# Nanobody design against a bacterial carrier domain-containing protein

Target, a bacterial carrier domain-containing protein (possibly a single domain of it): MKSSRGETHHGQRRSRLPTGKKHLVTLEEVRCRLRSLLHEIAGIEPDEITEDAAFDTTLVIQSVQLVELQVALEEEFETELDPVYMVELNRFGDIAEYIYRRARGEEVP

Starting nanobody (VHH), 115 residues: QVQLVESGGGLVQAGGSLRLSCAASGFTVSTAFMAWYRQAPGKEREWVAAILPDGGNTKYADSVKGRFTISRDNAKNTVYLQMNSLKPEDTAVYYCYVYNGGRYWGQGTQVTVSA

The site comprised helical target residues F55, D56, S63, V64, L66, V67, P83, V84, V87 and E88, with loop residues V60, I61, Q62, D82 and N90. The binder's CDR3 ran along target D56, I61 and S63, while CDR1 and CDR2 covered a largely hydrophobic surface. From its framework, W47 packed against target V84 and Y37 hydrogen-bonded to target E88.

All structures and effects on binding were computed, not measured. Numbering is sequential along each chain rather than by an antibody scheme. Substitutions refer to the binder, and each step was compared with the baseline, the best design up to that point.

1. L52Y replaced a CDR2 leucine that rested against target P83. The variant was predicted to bind far worse, and no reliable complex emerged. A larger, rigid ring probably did not fit where leucine had.

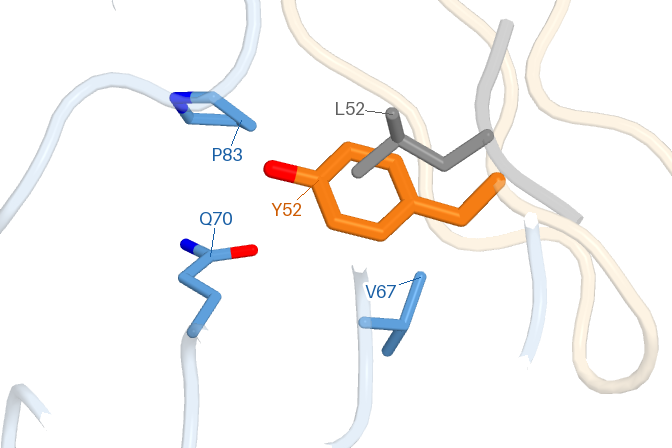
L52Y near target V67, Q70 and P83, with the old side chain gray, the new one orange and target residues blue. In every panel, a dashed line is a polar contact in that particular model; the text counts only contacts that most of the models share.

2. P53T changed the CDR2 proline lying against target S63, V64 and V67. Predicted binding was weaker, with the binder's placement uncertain. Proline both offers a nonpolar surface and restrains the backbone, and threonine may have fallen short on either count.

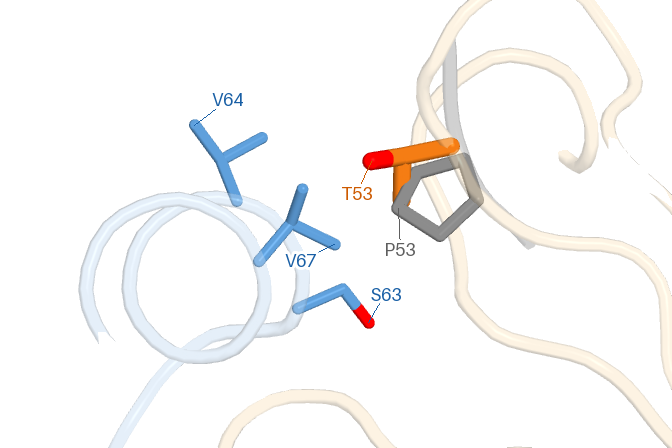
P53T beside target S63, V64 and V67.

3. P53A, D54Q and G101S came together. P53 had packed against target S63, V64 and V67, D54 had grazed target V64, and G101 in CDR3 had shared a backbone hydrogen bond with target I61. Predicted binding fell sharply, leaving no dependable pose. Losing the proline may have contributed, as in step 2, but the three effects could not be separated.

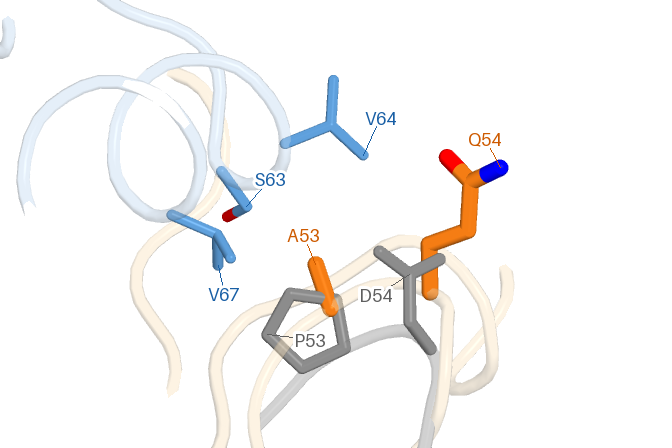
P53A and D54Q with target S63, V64 and V67.

4. Y97G, G101L and G102Y altered CDR3, where Y97 contacted target V87, G101 bonded to the backbone of target I61, and G102 brushed target D56 and I61. This design was predicted to bind far worse and had no settled position. Removing a packing ring and crowding a glycine pair were both plausible causes.

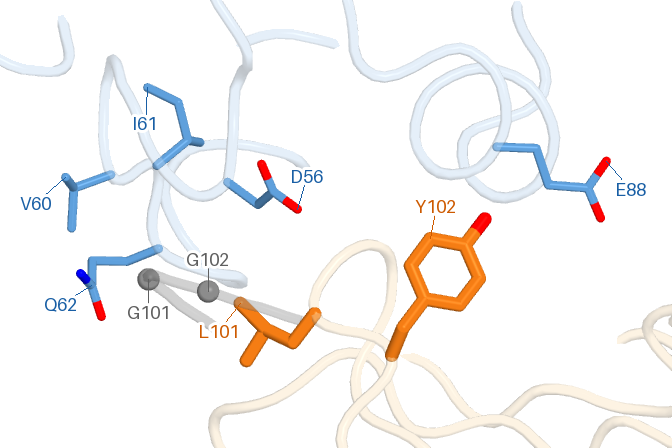
G101L and G102Y laid onto the baseline pose, near target D56, V60, I61, Q62 and E88.

5. D54I, G55D and N57F were made in CDR2. D54 had only grazed target V64, and the other two had no lasting contact. Predicted binding was stronger, and all three were carried into the baseline. I54 now packed against target V64, and binder R103 gained contact with target N90, while D55 and F57 made no steady contact. Isoleucine should suit a valine neighbor better than a charged aspartate does, although this step did not isolate its contribution.

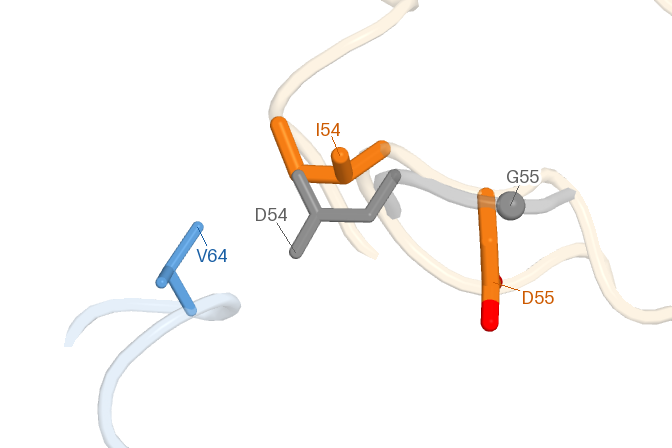
D54I and G55D with target V64.

6. F33V shortened a CDR1 residue whose ring lay against target V84 and V87 and whose backbone hydrogen-bonded to target S63. The result was much weaker predicted binding, without a credible pose. Valine is hydrophobic too, but was probably too short to cover both target valines.

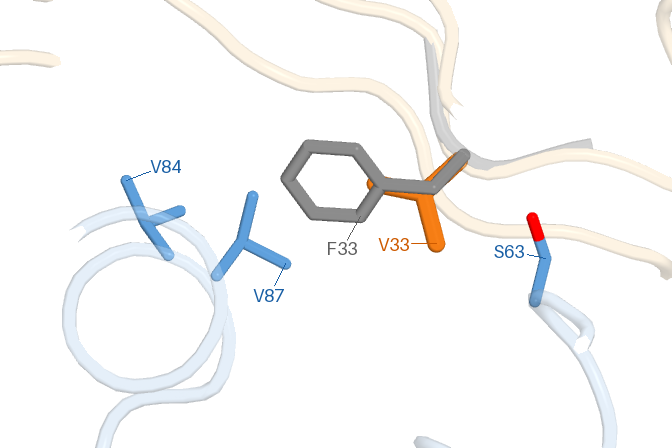
F33V laid onto the baseline pose, with target S63, V84 and V87.

7. T31L, K59H and R103E touched all three CDRs. T31 had skimmed target S63 and V64. In the baseline, K59 formed a salt bridge with target D82 and packed against P83 and V84, while R103 formed one with target D56 and packed against D56 and N90. The combination was predicted to bind far worse, and its contacts could not be established. Giving up both salt bridges and placing a negative charge near target D56 may have mattered, but no single substitution could be blamed.

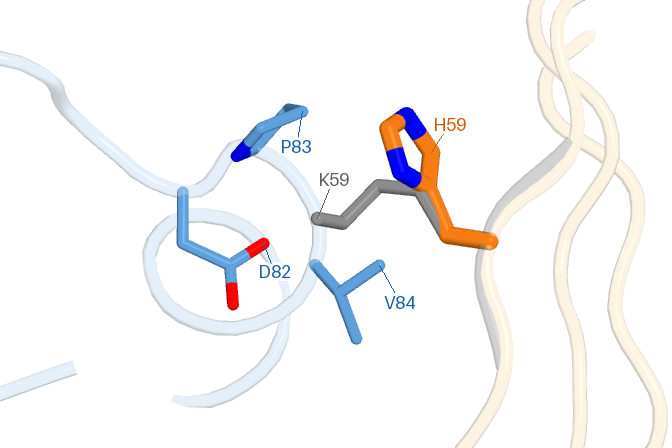
K59H laid onto the baseline pose, with target D82, P83 and V84.

8. Y99D, N100L and R103S all fell in CDR3. Y99 had packed against target D56, L66 and V87, with a backbone hydrogen bond to S63. N100 had bonded to the backbone of target S63, and R103 had paired with target D56. Predicted binding was far weaker, and no trustworthy complex formed. One possible cause was trading a well-packed ring for a negative charge among hydrophobic residues and another aspartate, though the step left individual effects unresolved.

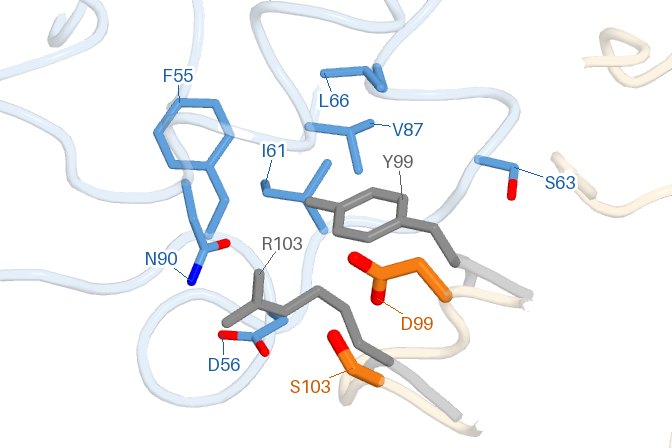
Y99D and R103S laid onto the baseline pose, with target F55, D56, I61, S63, L66, V87 and N90.

9. G101H added a side chain to the glycine that bonded to the backbone of target I61. It was predicted to bind much worse. The histidine packed against target Q62, but the I61 bond disappeared, as did the bond from binder N100 to the target S63 backbone. A side chain here apparently kept the loop from approaching closely enough for these bonds.

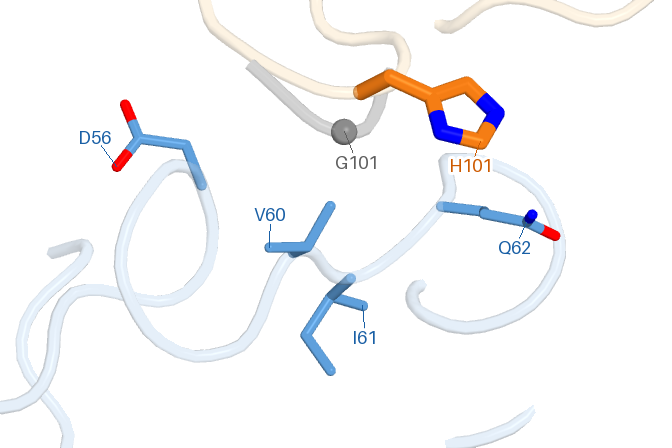
G101H near target D56, V60, I61 and Q62.

10. R103Y exchanged the arginine that formed a salt bridge with target D56 and contacted N90. Predicted binding dropped steeply, and the binder found no consistent placement. A bulky, rigid ring may have been hard to accommodate beside target D56.

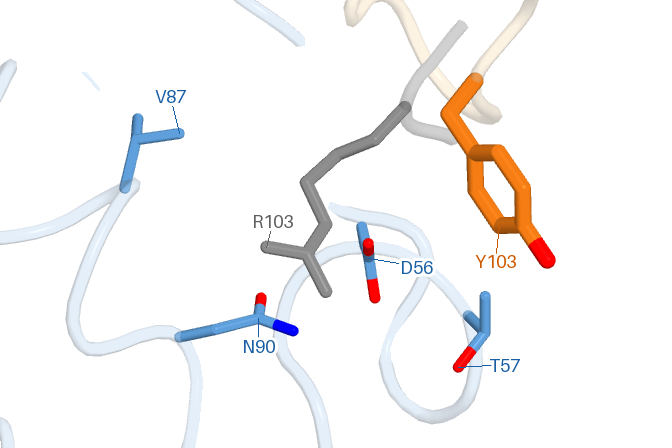
R103Y with target D56, T57, V87 and N90.

11. F33Y added a hydroxyl to the ring covering target V84 and V87. This variant was predicted to bind far worse, with no reliable pose. The hydroxyl may have lacked room or a polar partner. Together with step 6, this suggested a close fit to phenylalanine.

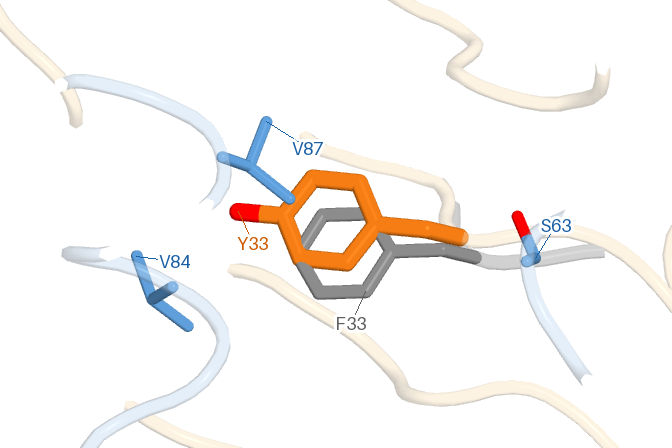
F33Y against target S63, V84 and V87.

12. N100V replaced the asparagine that hydrogen-bonded to the backbone of target S63. The prediction was for weaker binding. Valine only brushed target Q62 and S63, and binder G101 lost its bond with target I61. Binder Y99 gained a bond to the I61 backbone and packing against target I61 and S63, which apparently did not make up for the loss. The asparagine amide probably helped hold the loop in register.

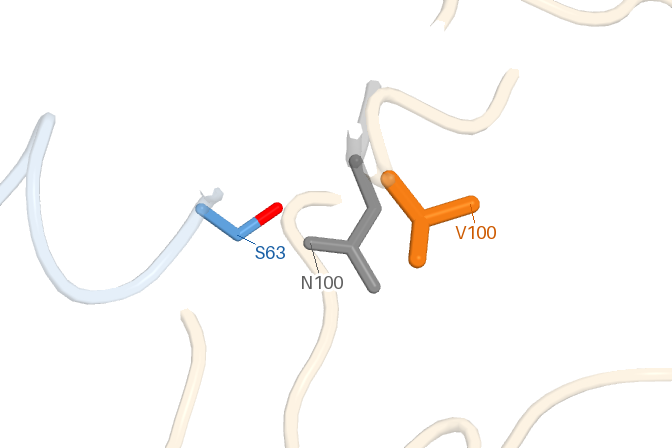
N100V near target S63, with the old binder laid onto the new pose.

13. A32K lengthened a CDR1 alanine that made only slight contact with target S63. Predicted binding was much weaker, and no clear pose remained. So light a contact explained little, but a long, charged side chain could have crowded the neighboring loops.

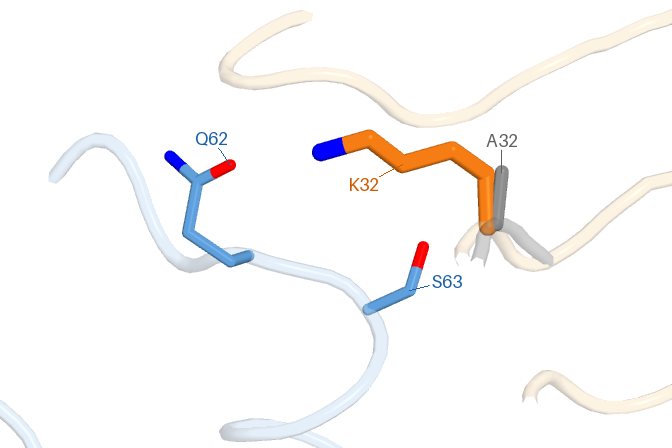
A32K laid onto the baseline pose, near target Q62 and S63.

14. N100Y put an aromatic ring in place of the amide bonded to the target S63 backbone. The design was predicted to bind worse. Y100 made no steady contact, and as in step 12, the bond to target I61 passed from binder G101 to Y99. The same change from two unlike side chains pointed to loss of the asparagine as the likely cause.

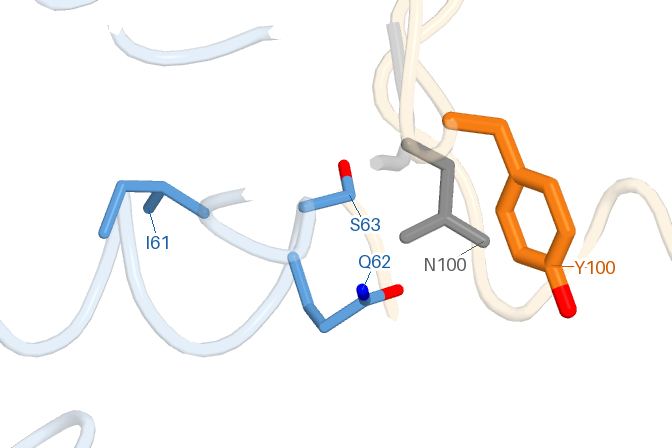
N100Y with target I61, Q62 and S63.

15. R103S, this time alone, shortened the arginine that paired with target D56 and reached N90. Predicted binding was far stronger, and the variant became the baseline. Serine hydrogen-bonded to and packed against target D56, and binder G102 gained a backbone-to-backbone bond with the same residue. A small polar side chain probably let the loop settle closer, which outweighed the salt bridge and would also explain the result with tyrosine. In step 8, the accompanying substitutions had apparently masked this benefit.

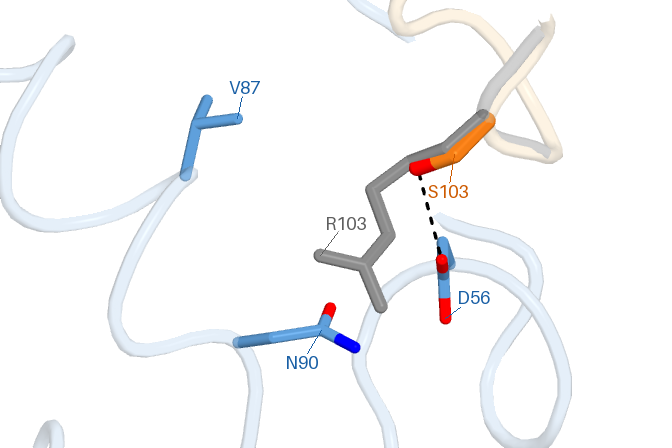
R103S with target D56, V87 and N90.

16. D55G restored the starting glycine at a CDR2 position with no lasting target contact. The reversion was predicted to bind far worse and gave no dependable pose. Contacts did not explain this. Aspartate may have stabilized the shape of the loop carrying P53 and I54.

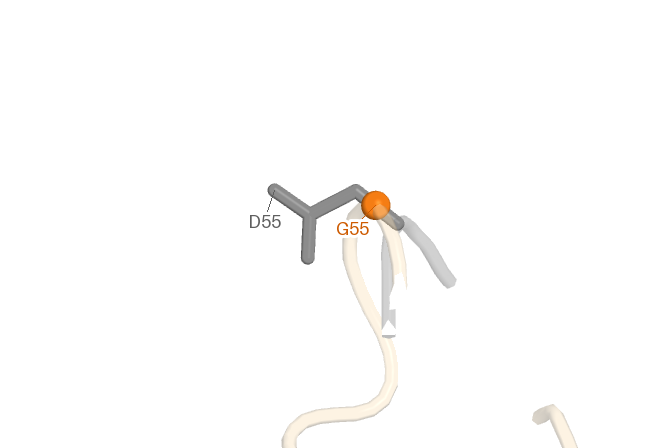
D55G laid onto the baseline pose, with no target residue close enough to be drawn.

17. L52Y, N100Y and G102Y introduced three tyrosines. L52 had rested on target P83, N100 now bonded to both the backbone and side chain of target S63, and G102 bonded to the backbone of target D56. Predicted binding was far weaker, with the complex unresolved. The first two substitutions had each been unfavorable alone, so the effect of G102Y remained unknown.

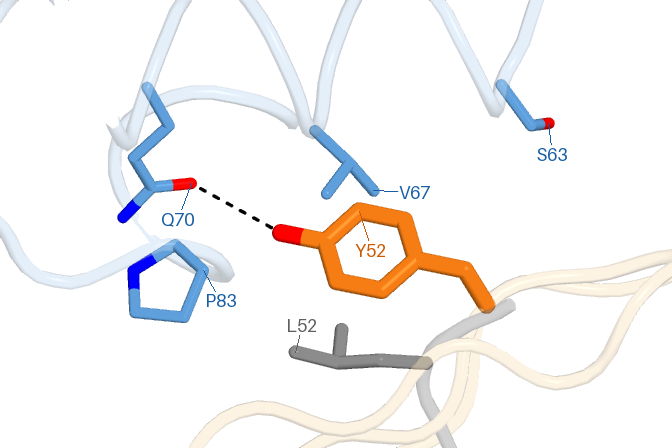
L52Y with target S63, V67, Q70 and P83.

18. G101I placed a branched side chain on the glycine bonded to target I61. Much weaker binding was predicted. Like histidine, isoleucine packed against target Q62 and gave up the I61 bond. Binder F33 and Y99 lost their backbone bonds to target S63, and N100 lost its side-chain bond to the S63 backbone, while the backbones of binder T31 and N100 made new bonds to S63. Added bulk again seemed to disturb the hydrogen-bond network.

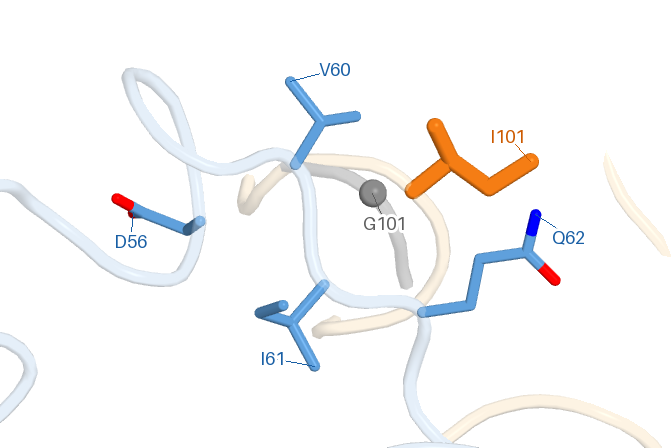
G101I near target D56, V60, I61 and Q62.

19. A32P changed the alanine that lightly touched target S63. The variant was predicted to bind far worse. The pose shifted, and proline made no steady contact. Binder Y99 packed against target S63 but lost its backbone bond to it, and the bonds from binder Y37 to target E88 and binder G102 to target D56 vanished. Proline may have distorted the backbone next to F33. With lysine also disfavored, the position seemed to suit a small residue that leaves the backbone undisturbed.

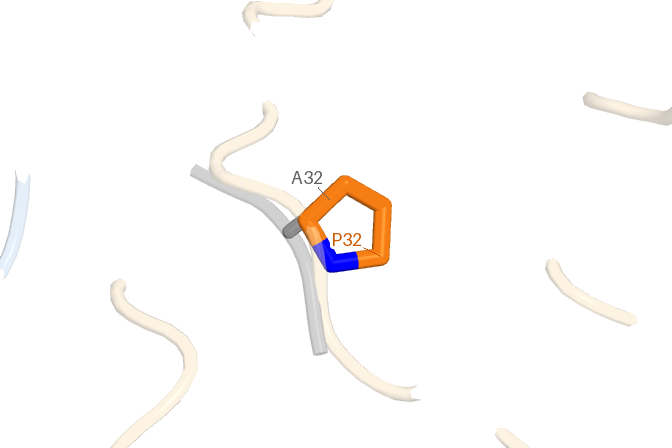
A32P, with the old binder laid onto the new pose and no target residue close enough to be drawn.

The best design overall came from step 15 and carried D54I, G55D, N57F and R103S. It was predicted to bind far better than the starting nanobody, with a confidently modelled interface.

Final sequence: QVQLVESGGGLVQAGGSLRLSCAASGFTVSTAFMAWYRQAPGKEREWVAAILPIDGFTKYADSVKGRFTISRDNAKNTVYLQMNSLKPEDTAVYYCYVYNGGSYWGQGTQVTVSA

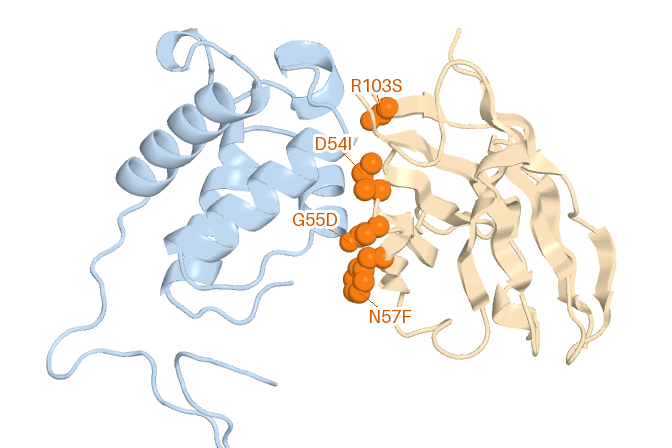
The final complex, with the target pale blue, the binder pale orange and side chains that differ from the start as orange spheres.

On the target's hydrophobic surface, the predictions favored closely fitted binder side chains: phenylalanine at 33 over target V84 and V87, leucine at 52 against P83, and proline at 53 against S63 and V67. Isoleucine at 54 covered target V64, though it was only introduced as part of a group. Binder Y97, Y99 and K59 added packing and a salt bridge to target D82, but were never varied alone. Framework Y37 and W47 went untested.

Along target D56, I61 and S63, the predictions favored a compact, hydrogen-bonding CDR3, with asparagine at 100, glycine at 101, the backbone of G102 against target D56, and a small polar serine at 103. They disfavored bulk at binder positions 101 and 103, tyrosine at 33 or 52, and loss of the amide at 100. They also favored keeping binder A32 and D55, which mattered despite having little or no contact with the target.